Engineer: One lysine stands out at this site, held in a target loop and paired with glutamates from the binder. The target is a MoaD/ThiS family protein from Flavobacterium: MEINLLAFGQIAEITGKSTWKISEVEDTNALIQKLEEEFPALVKMKYSIAVNKKVVQTNTIISDKDTIALLPPFSGG

The starting binder is a nanobody, numbered sequentially along its chain: QVKLEESGGGLVQAGGSLRLSCAASERSAMRNAIAWFRQAPGAEREFVAVIGGRSGSTYYADSVKGRFTISRDNAKVTVYLQMNNLKREDTAVYFCAVLDPRLYETGLERFGYWGQGTQVTVSS

This is the structural model for those sequences.
């Protein structure tokens, strides 16, 4: 299982990359944990997660080849 | 049910050192990020340092970087905060907390299990 990640704004500055792939992530909670273990500066940051262009408000299952965007808190409308 | 117990606080002179310990009741807590926070009287609780559960990666608040070191001993199920070159501004109650991976949150609200705190007082 492999998913596409997009990072924007301050998040991309922390990760050092704006797009990459990761694997072995079952849901958005697991994604957050994996990201913050790799990039611990994210632990204190608020950000939103969009799964296939929809911002999710609860823990959401991630499927193979999903595209996930990590959005800073003040992304414009 | 995870319980956390801080110890090692006390009174120390500026420039001195202390090591805080955070003992977890369950080994499973060590699979999640564990962080230290502090709260001075009349202030909001602030982030101090975090260590990742799997990676062991660390991150520090700017105010303590270079002076504080977070570490863990998986055999003792304990996370430590070594505090060197202490300043009066470091005076606070220090708390350890464990990330709750079941919460869908970003930011510091995801720390769902907290110890009772240990007082650190830095005198001049």
């Amino acid at each position: 299982m492999e998913i596409n990640l997009l990072a924007f704004g301050q998040i991309a500055e922390i990760t050092g990359k704006s797009t990459w792939k990761i694997s072995e992530v079952e849901d958005t909670n697991a994604l957050i944990q994996k990201l913050e273990e790799e990039f611990p500066a994210l632990v204190k940051m608020k950000y939103s997660i969009a799964v296939n262009k929809k911002v999710v408000q609860t823990n959401t299952i991630i499927s193979d080849k999903d595209t996930i965007a990590l959005l800073p808190p003040f992304s414009g409308g | 049910q995870v319980k956390l117990e801080e110890s090692g606080g006390g009174l120390v002179q500026a420039g001195g050192s202390l090591r805080l310990s955070c003992a977890a009741s369950e080994r499973s807590a060590m699979r999640n990020a564990i962080a230290w926070f502090r709260q001075a009287p009349g202030a909001e609780r602030e982030f101090v340092a975090v260590i990742g559960g799997r990676s062991g990666s660390t991150y520090y608040a700017d105010s303590v970087k270079g002076r504080f070191t977070i570490s863990r001993d998986n055999a003792k199920v304990t996370v430590y905060l070594q505090m060197n070159n202490l300043k009066r501004e470091d005076t606070a109650v220090y708390f350890c907390a464990v990330l709750d991976p079941r919460l869908y949150e970003t930011g510091l609200e995801r720390f769902g299990y907290w110890g009772q705190g240990t007082q650190v007082t830095v005198s001049s």

Analyst: That lysine is K46. The binder's CDR3 covers its loop and neighbouring residues, while CDR2 meets the helical surface around target E37 and P40. Every structure and outcome here is computed, not measured.

Engineer: Could P101->L/R102->Y/Y104->L, all in CDR3, cost the binder some of its grip?

Analyst: Yes, the predicted grip loosens. The backbones of P101 and R102 originally hydrogen-bond to target N29, and Y104 lies against target T28, N29, I32 and V56 through N59. The mutant has no reliable pose, and blame can't be divided among the replacements.

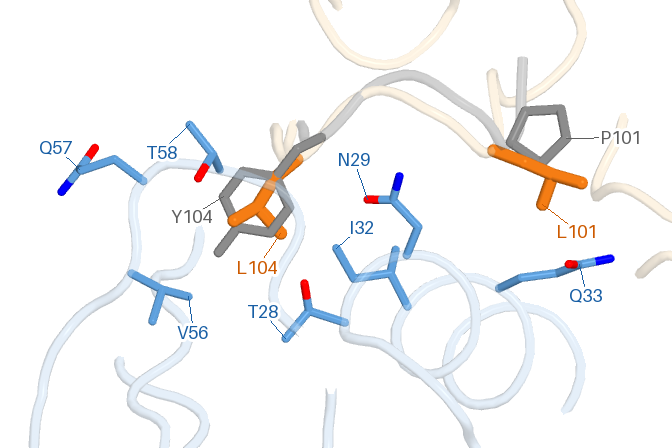
Y104->L and P101->L near target N29, I32 and Q57, with old side chains gray, new ones orange and target residues blue. These views use one predicted model apiece and draw its polar contacts as dashes; the text goes by what most predictions agree on, which may be fewer bonds.

Engineer: Is L103->S/Y104->F likely to be harmful to binding?

Analyst: Yes, likely harmful by prediction. L103 only grazes target N29, while Y104 hydrogen-bonds to the backbone of target V56. Phenylalanine keeps the ring without the hydroxyl, but the mutant isn't placed with any certainty, and either replacement could be responsible.

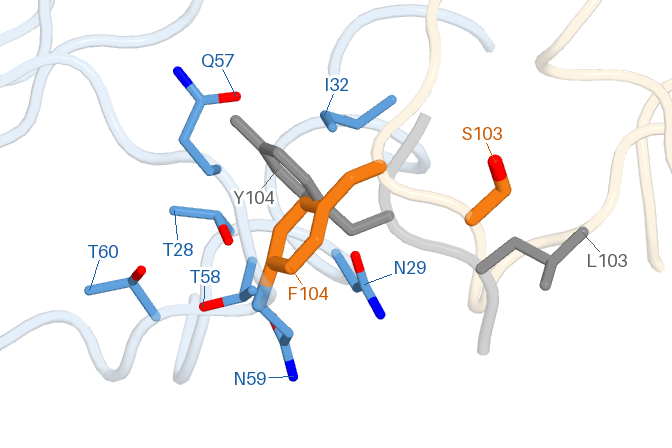
Y104->F and L103->S beside target T28, N29, I32 and T58.

Engineer: Tell me whether the CDR2 mutant R54->I gains or loses affinity.

Analyst: It loses predicted affinity. R54 rests on target E37 and hydrogen-bonds to it through the backbone. Isoleucine could in principle do both, yet no dependable pose emerges, so the contacts leave the loss unexplained.

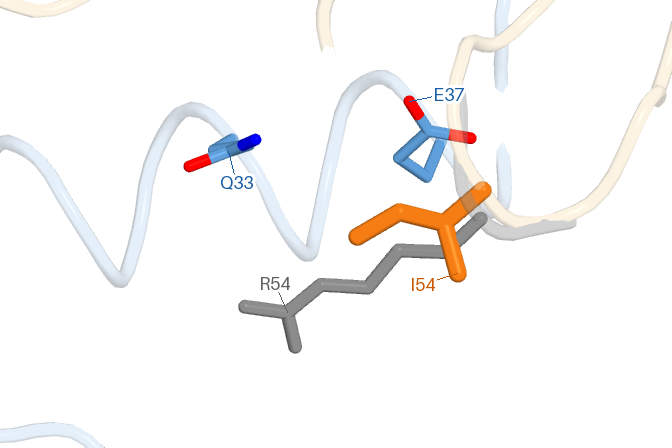
R54->I with target Q33 and E37.

Engineer: Is the R54->I/R102->E mutant going to bind the target worse?

Analyst: No, it's predicted to bind better, and becomes the incumbent. I54 keeps the arginine's contacts with target E37. E102 gives up the backbone bond to target N29 and just brushes it, while binder R110 leaves target I32. Since R54->I alone loses, R102->E makes the difference in this background, though the contacts don't show why.

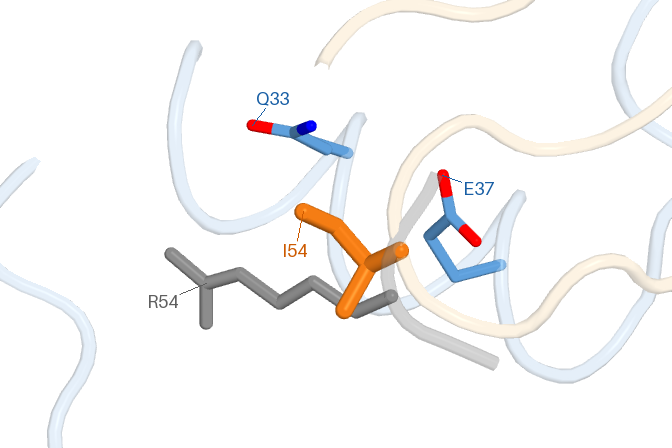
R54->I beside target Q33 and E37.

Engineer: Is N32->G/G52->S/S57->R an improvement over the incumbent?

Analyst: No, it's a predicted step backward. In CDR2, S52 sits closer against target E37 than glycine does, and R57 extends serine's reach to target E38. In CDR1, however, G32 drops a faint contact with target Q33, and neighbouring R31 loses its backbone bond there. That may outweigh the gains, but no replacement is isolated.

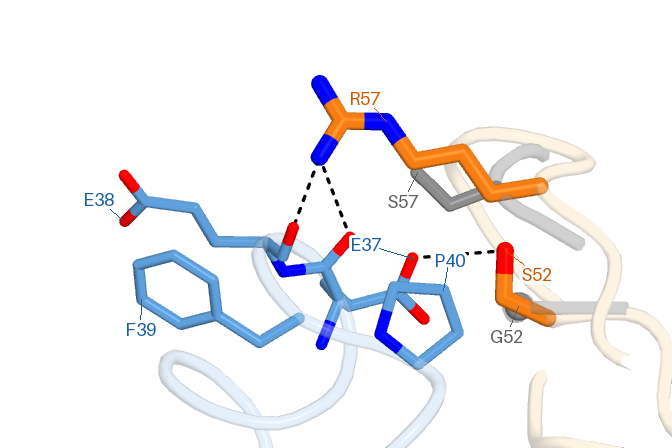
S57->R and G52->S near target E37, E38 and P40.

Engineer: Does the S57->K mutant outperform the incumbent?

Analyst: Yes, it outperforms in the predictions and is carried forward. Serine bonds to the backbone of target E37; lysine bonds to that of E38 and lies along both E38 and P40. Binder N32, F47 and R110 also pick up contacts with target Q33, K44 and I32, respectively. A long, positive side chain plausibly suits this acidic stretch, so the previous mutant's arginine may not have been its problem.

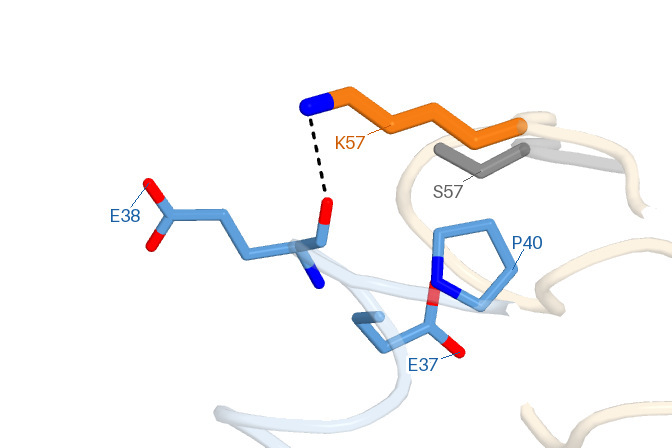
S57->K with target E37, E38 and P40.

Engineer: Could Y104->R cost the binder some of its grip?

Analyst: Yes, the modelled grip loosens sharply, leaving no trustworthy pose. The tyrosine spreads across target T28, I32 and V56 through N59. A flexible, charged arginine is probably a poor substitute for a flat ring on that uncharged patch.

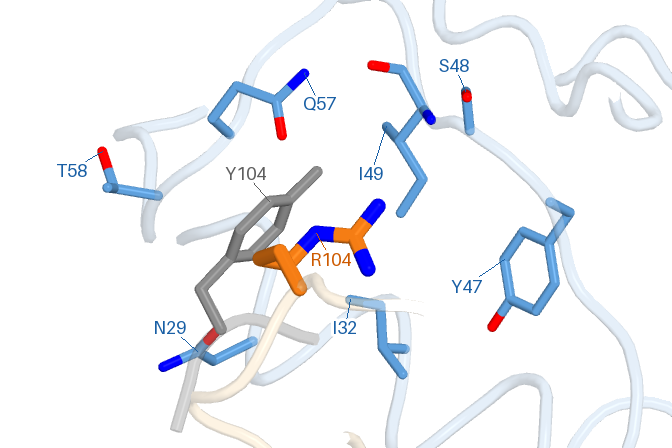
Y104->R among target N29, I32, Y47, Q57 and T58.

Engineer: Is L99->E, in CDR3, likely to be harmful?

Analyst: No, it's predicted to be beneficial, and joins the incumbent. Leucine hardly reaches target E36, whereas glutamate puts a like charge near it, and binder N32 loses its bond to target Q33. Both would ordinarily count against it, so these contacts don't account for the gain.

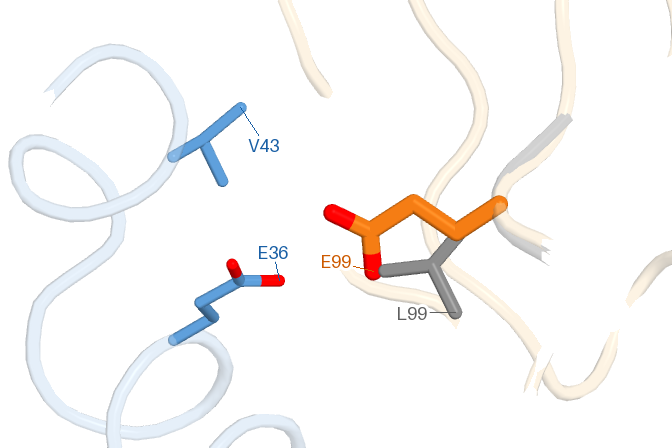
L99->E near target E36 and V43.

Engineer: Tell me whether the P101->G mutant gains or loses affinity.

Analyst: It loses a great deal of predicted affinity. P101 bonds to target N29 through its backbone, which glycine could also offer, yet the mutant finds no settled pose. My inference is that proline's rigidity holds CDR3 in shape.

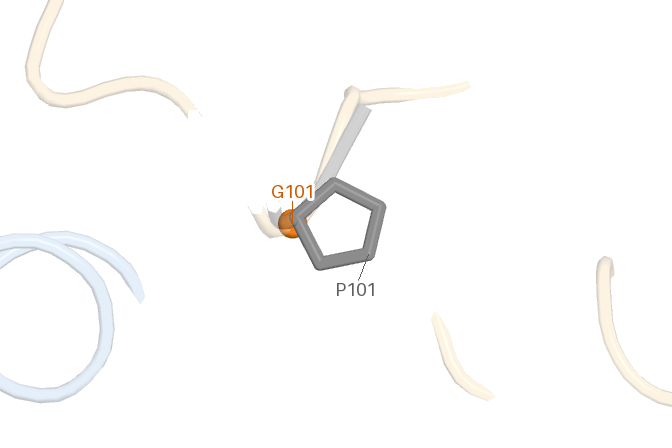
P101->G, with the mutant laid onto the earlier design's pose and no target residue near enough to draw.

Engineer: Is the T106->A mutant going to bind worse?

Analyst: Yes, far worse, as computed. Alanine still touches target I32 and Y47, but threonine's hydrogen bonds to K46 and the Y47 backbone vanish. Binder Y104 also loses target T28 and its bond to V56, and new backbone bonds from binder G107 and L108 don't compensate. The threonine hydroxyl probably keeps CDR3 aligned with the target loop.

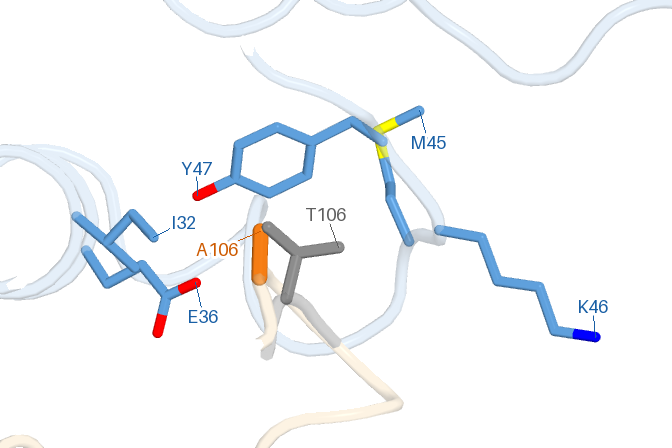
T106->A beside target I32, K46 and Y47.

Engineer: Is R31->S/V50->Y an improvement over the incumbent?

Analyst: No, it's a large predicted step backward, without a credible pose. R31 bonds through its backbone to target Q33, and V50 in CDR2 sits against target V43. Tyrosine may be too bulky there, though the CDR1 replacement could also contribute.

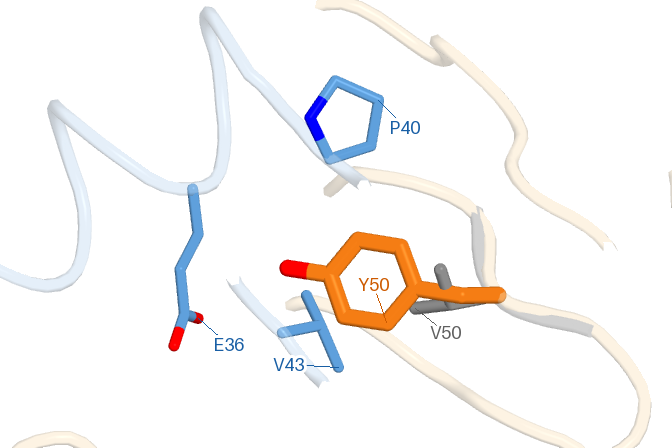
V50->Y near target E36, P40 and V43, with the mutant laid onto the earlier design's pose.

Engineer: Does the G52->M/S55->T/Y104->F mutant outperform the incumbent?

Analyst: Yes, it's predicted to outperform, and all three replacements are kept. G52 scarcely meets target E37, but methionine stretches across E36, E37, P40 and V43. T55 preserves serine's hydrogen bonds to E37. F104 covers the same patch as tyrosine without the bond to target V56, so the hydroxyl appears dispensable here. Methionine's added packing is a plausible source of the gain, but it isn't tested alone.

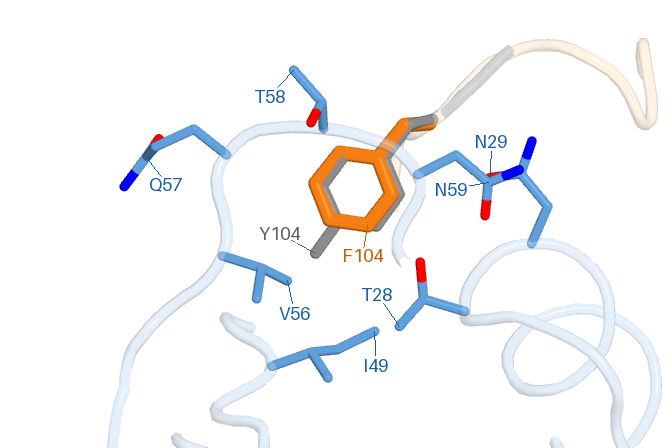
Y104->F against target T28, V56, Q57, T58 and N59.

Engineer: Could L108->G, in CDR3, cost the binder some of its grip?

Analyst: Yes, much of the predicted grip goes, along with any clear pose. L108 nestles against target V43 and K44 and makes a backbone-to-backbone bond with V43. Glycine removes that hydrophobic cover and may also leave the loop too mobile.

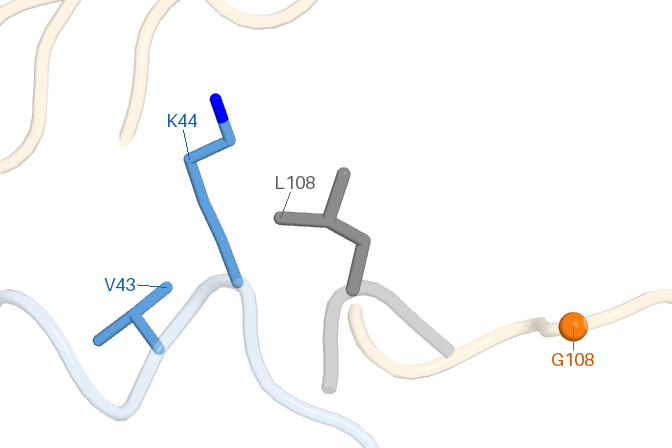
L108->G by target V43 and K44, with the mutant laid onto the earlier design's pose.

Engineer: Is L108->W/R110->Y likely to be harmful?

Analyst: Yes, the predictions make it very harmful, and the mutant can't be placed reliably. Tryptophan may overfill leucine's space at target V43 and K44. R110 lies on target I32 and forms a salt bridge with E36, a pairing tyrosine can't supply. Either change could be enough.

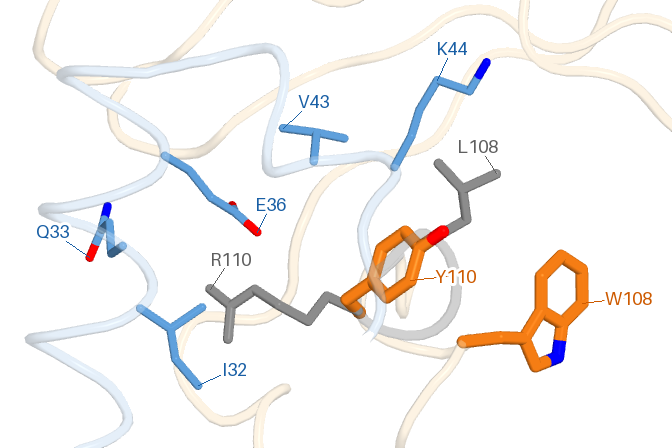
L108->W and R110->Y near target I32, E36, V43 and K44, with the mutant laid onto the earlier design's pose.

Engineer: Tell me whether the F104->A mutant gains or loses affinity.

Analyst: It loses affinity in the predictions. Of the broad patch under the ring, alanine reaches only target T58. Binder T106 also loses its backbone bond to target K46, and L108 lets go of target V43. That suggests the ring both covers surface and steadies the rest of CDR3.

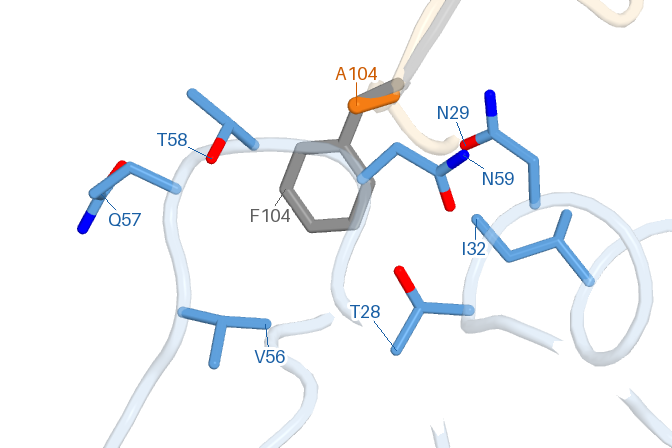
F104->A with target T28, I32 and V56 through N59.

Engineer: Is the R31->E/L108->V mutant going to bind worse?

Analyst: Yes, it's expected to bind much worse. E31 has no lasting target contact, whereas arginine bonds to Q33. The shorter V108 only skims target V43, and binder E105 and T106 lose their salt bridge and backbone bond to target K46. This fits a need for leucine's reach, although R31->E may share the blame.

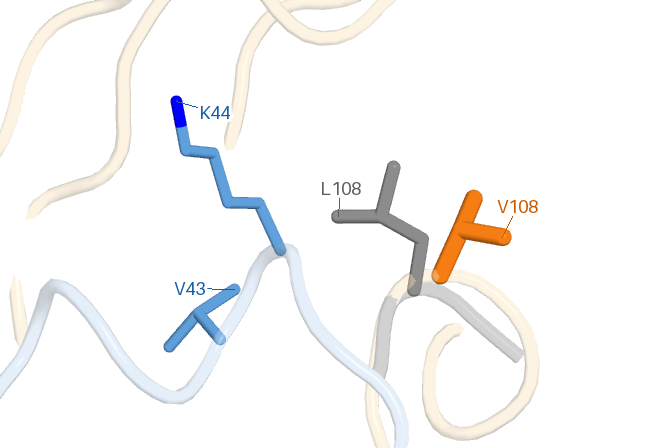
L108->V beside target V43 and K44.

Engineer: Is E102->S an improvement over the incumbent?

Analyst: No, it's predicted to be on par, so E102 stays. In the incumbent, the glutamate's backbone now bonds to target N29, and serine's does likewise. Negative charge seems unnecessary, so the earlier benefit may have come from removing arginine.

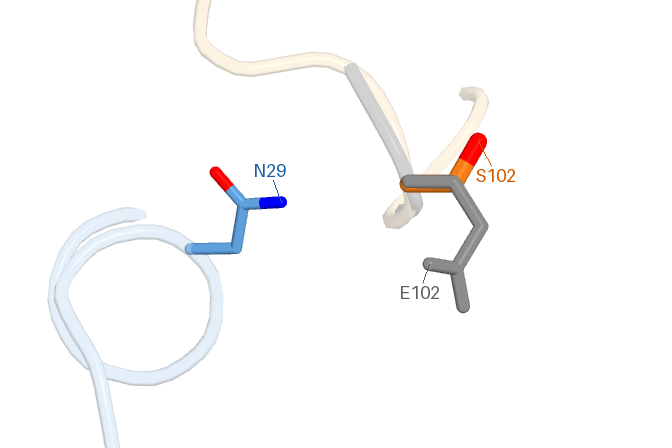
E102->S next to target N29.

Engineer: Which design comes out best overall?

Analyst: The one carrying G52->M/R54->I/S55->T/S57->K/L99->E/R102->E/Y104->F. It's predicted to bind far better than the start, with a confidently modelled interface: QVKLEESGGGLVQAGGSLRLSCAASERSAMRNAIAWFRQAPGAEREFVAVIMGITGKTYYADSVKGRFTISRDNAKVTVYLQMNNLKREDTAVYFCAVEDPELFETGLERFGYWGQGTQVTVSS

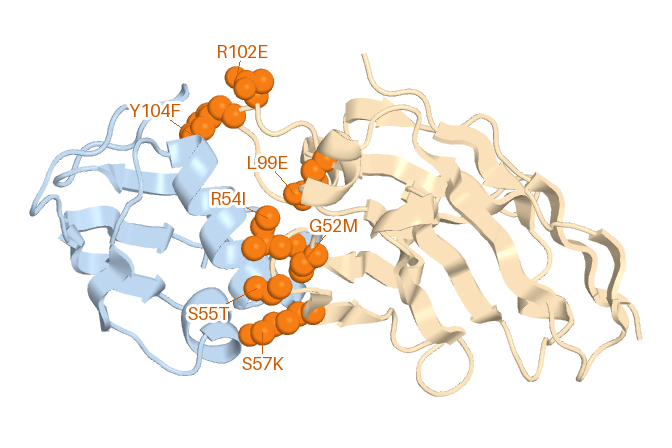
The whole final complex, with the target pale blue, the binder pale orange and side chains that differ from the start as orange spheres.

Engineer: What does this target want from a binder?

Analyst: The predictions favor an interface carried largely by CDR3: a rigid proline at 101, an aromatic ring at 104 over target I32 and V56 through N59, threonine at 106 bonding to the Y47 backbone, and leucine at 108 against V43 and K44. The best design also retains binder E105 and E109 paired with target K46, and R110 with target E36, though none is tested alone. Position 102 accepts glutamate or serine, and glutamate at 99 is favored for unclear reasons.

In CDR2, they favor lysine at 57 beside target E38 and, less certainly, methionine at 52 across target P40 and V43, with a small hydroxyl side chain at 55 for E37. They disfavor glycine at 101 or 108, alanine at 104 or 106, and arginine at 104. Bulky rings at 50 or 108 and replacements of binder R31 also look risky, though that evidence comes only from combined changes.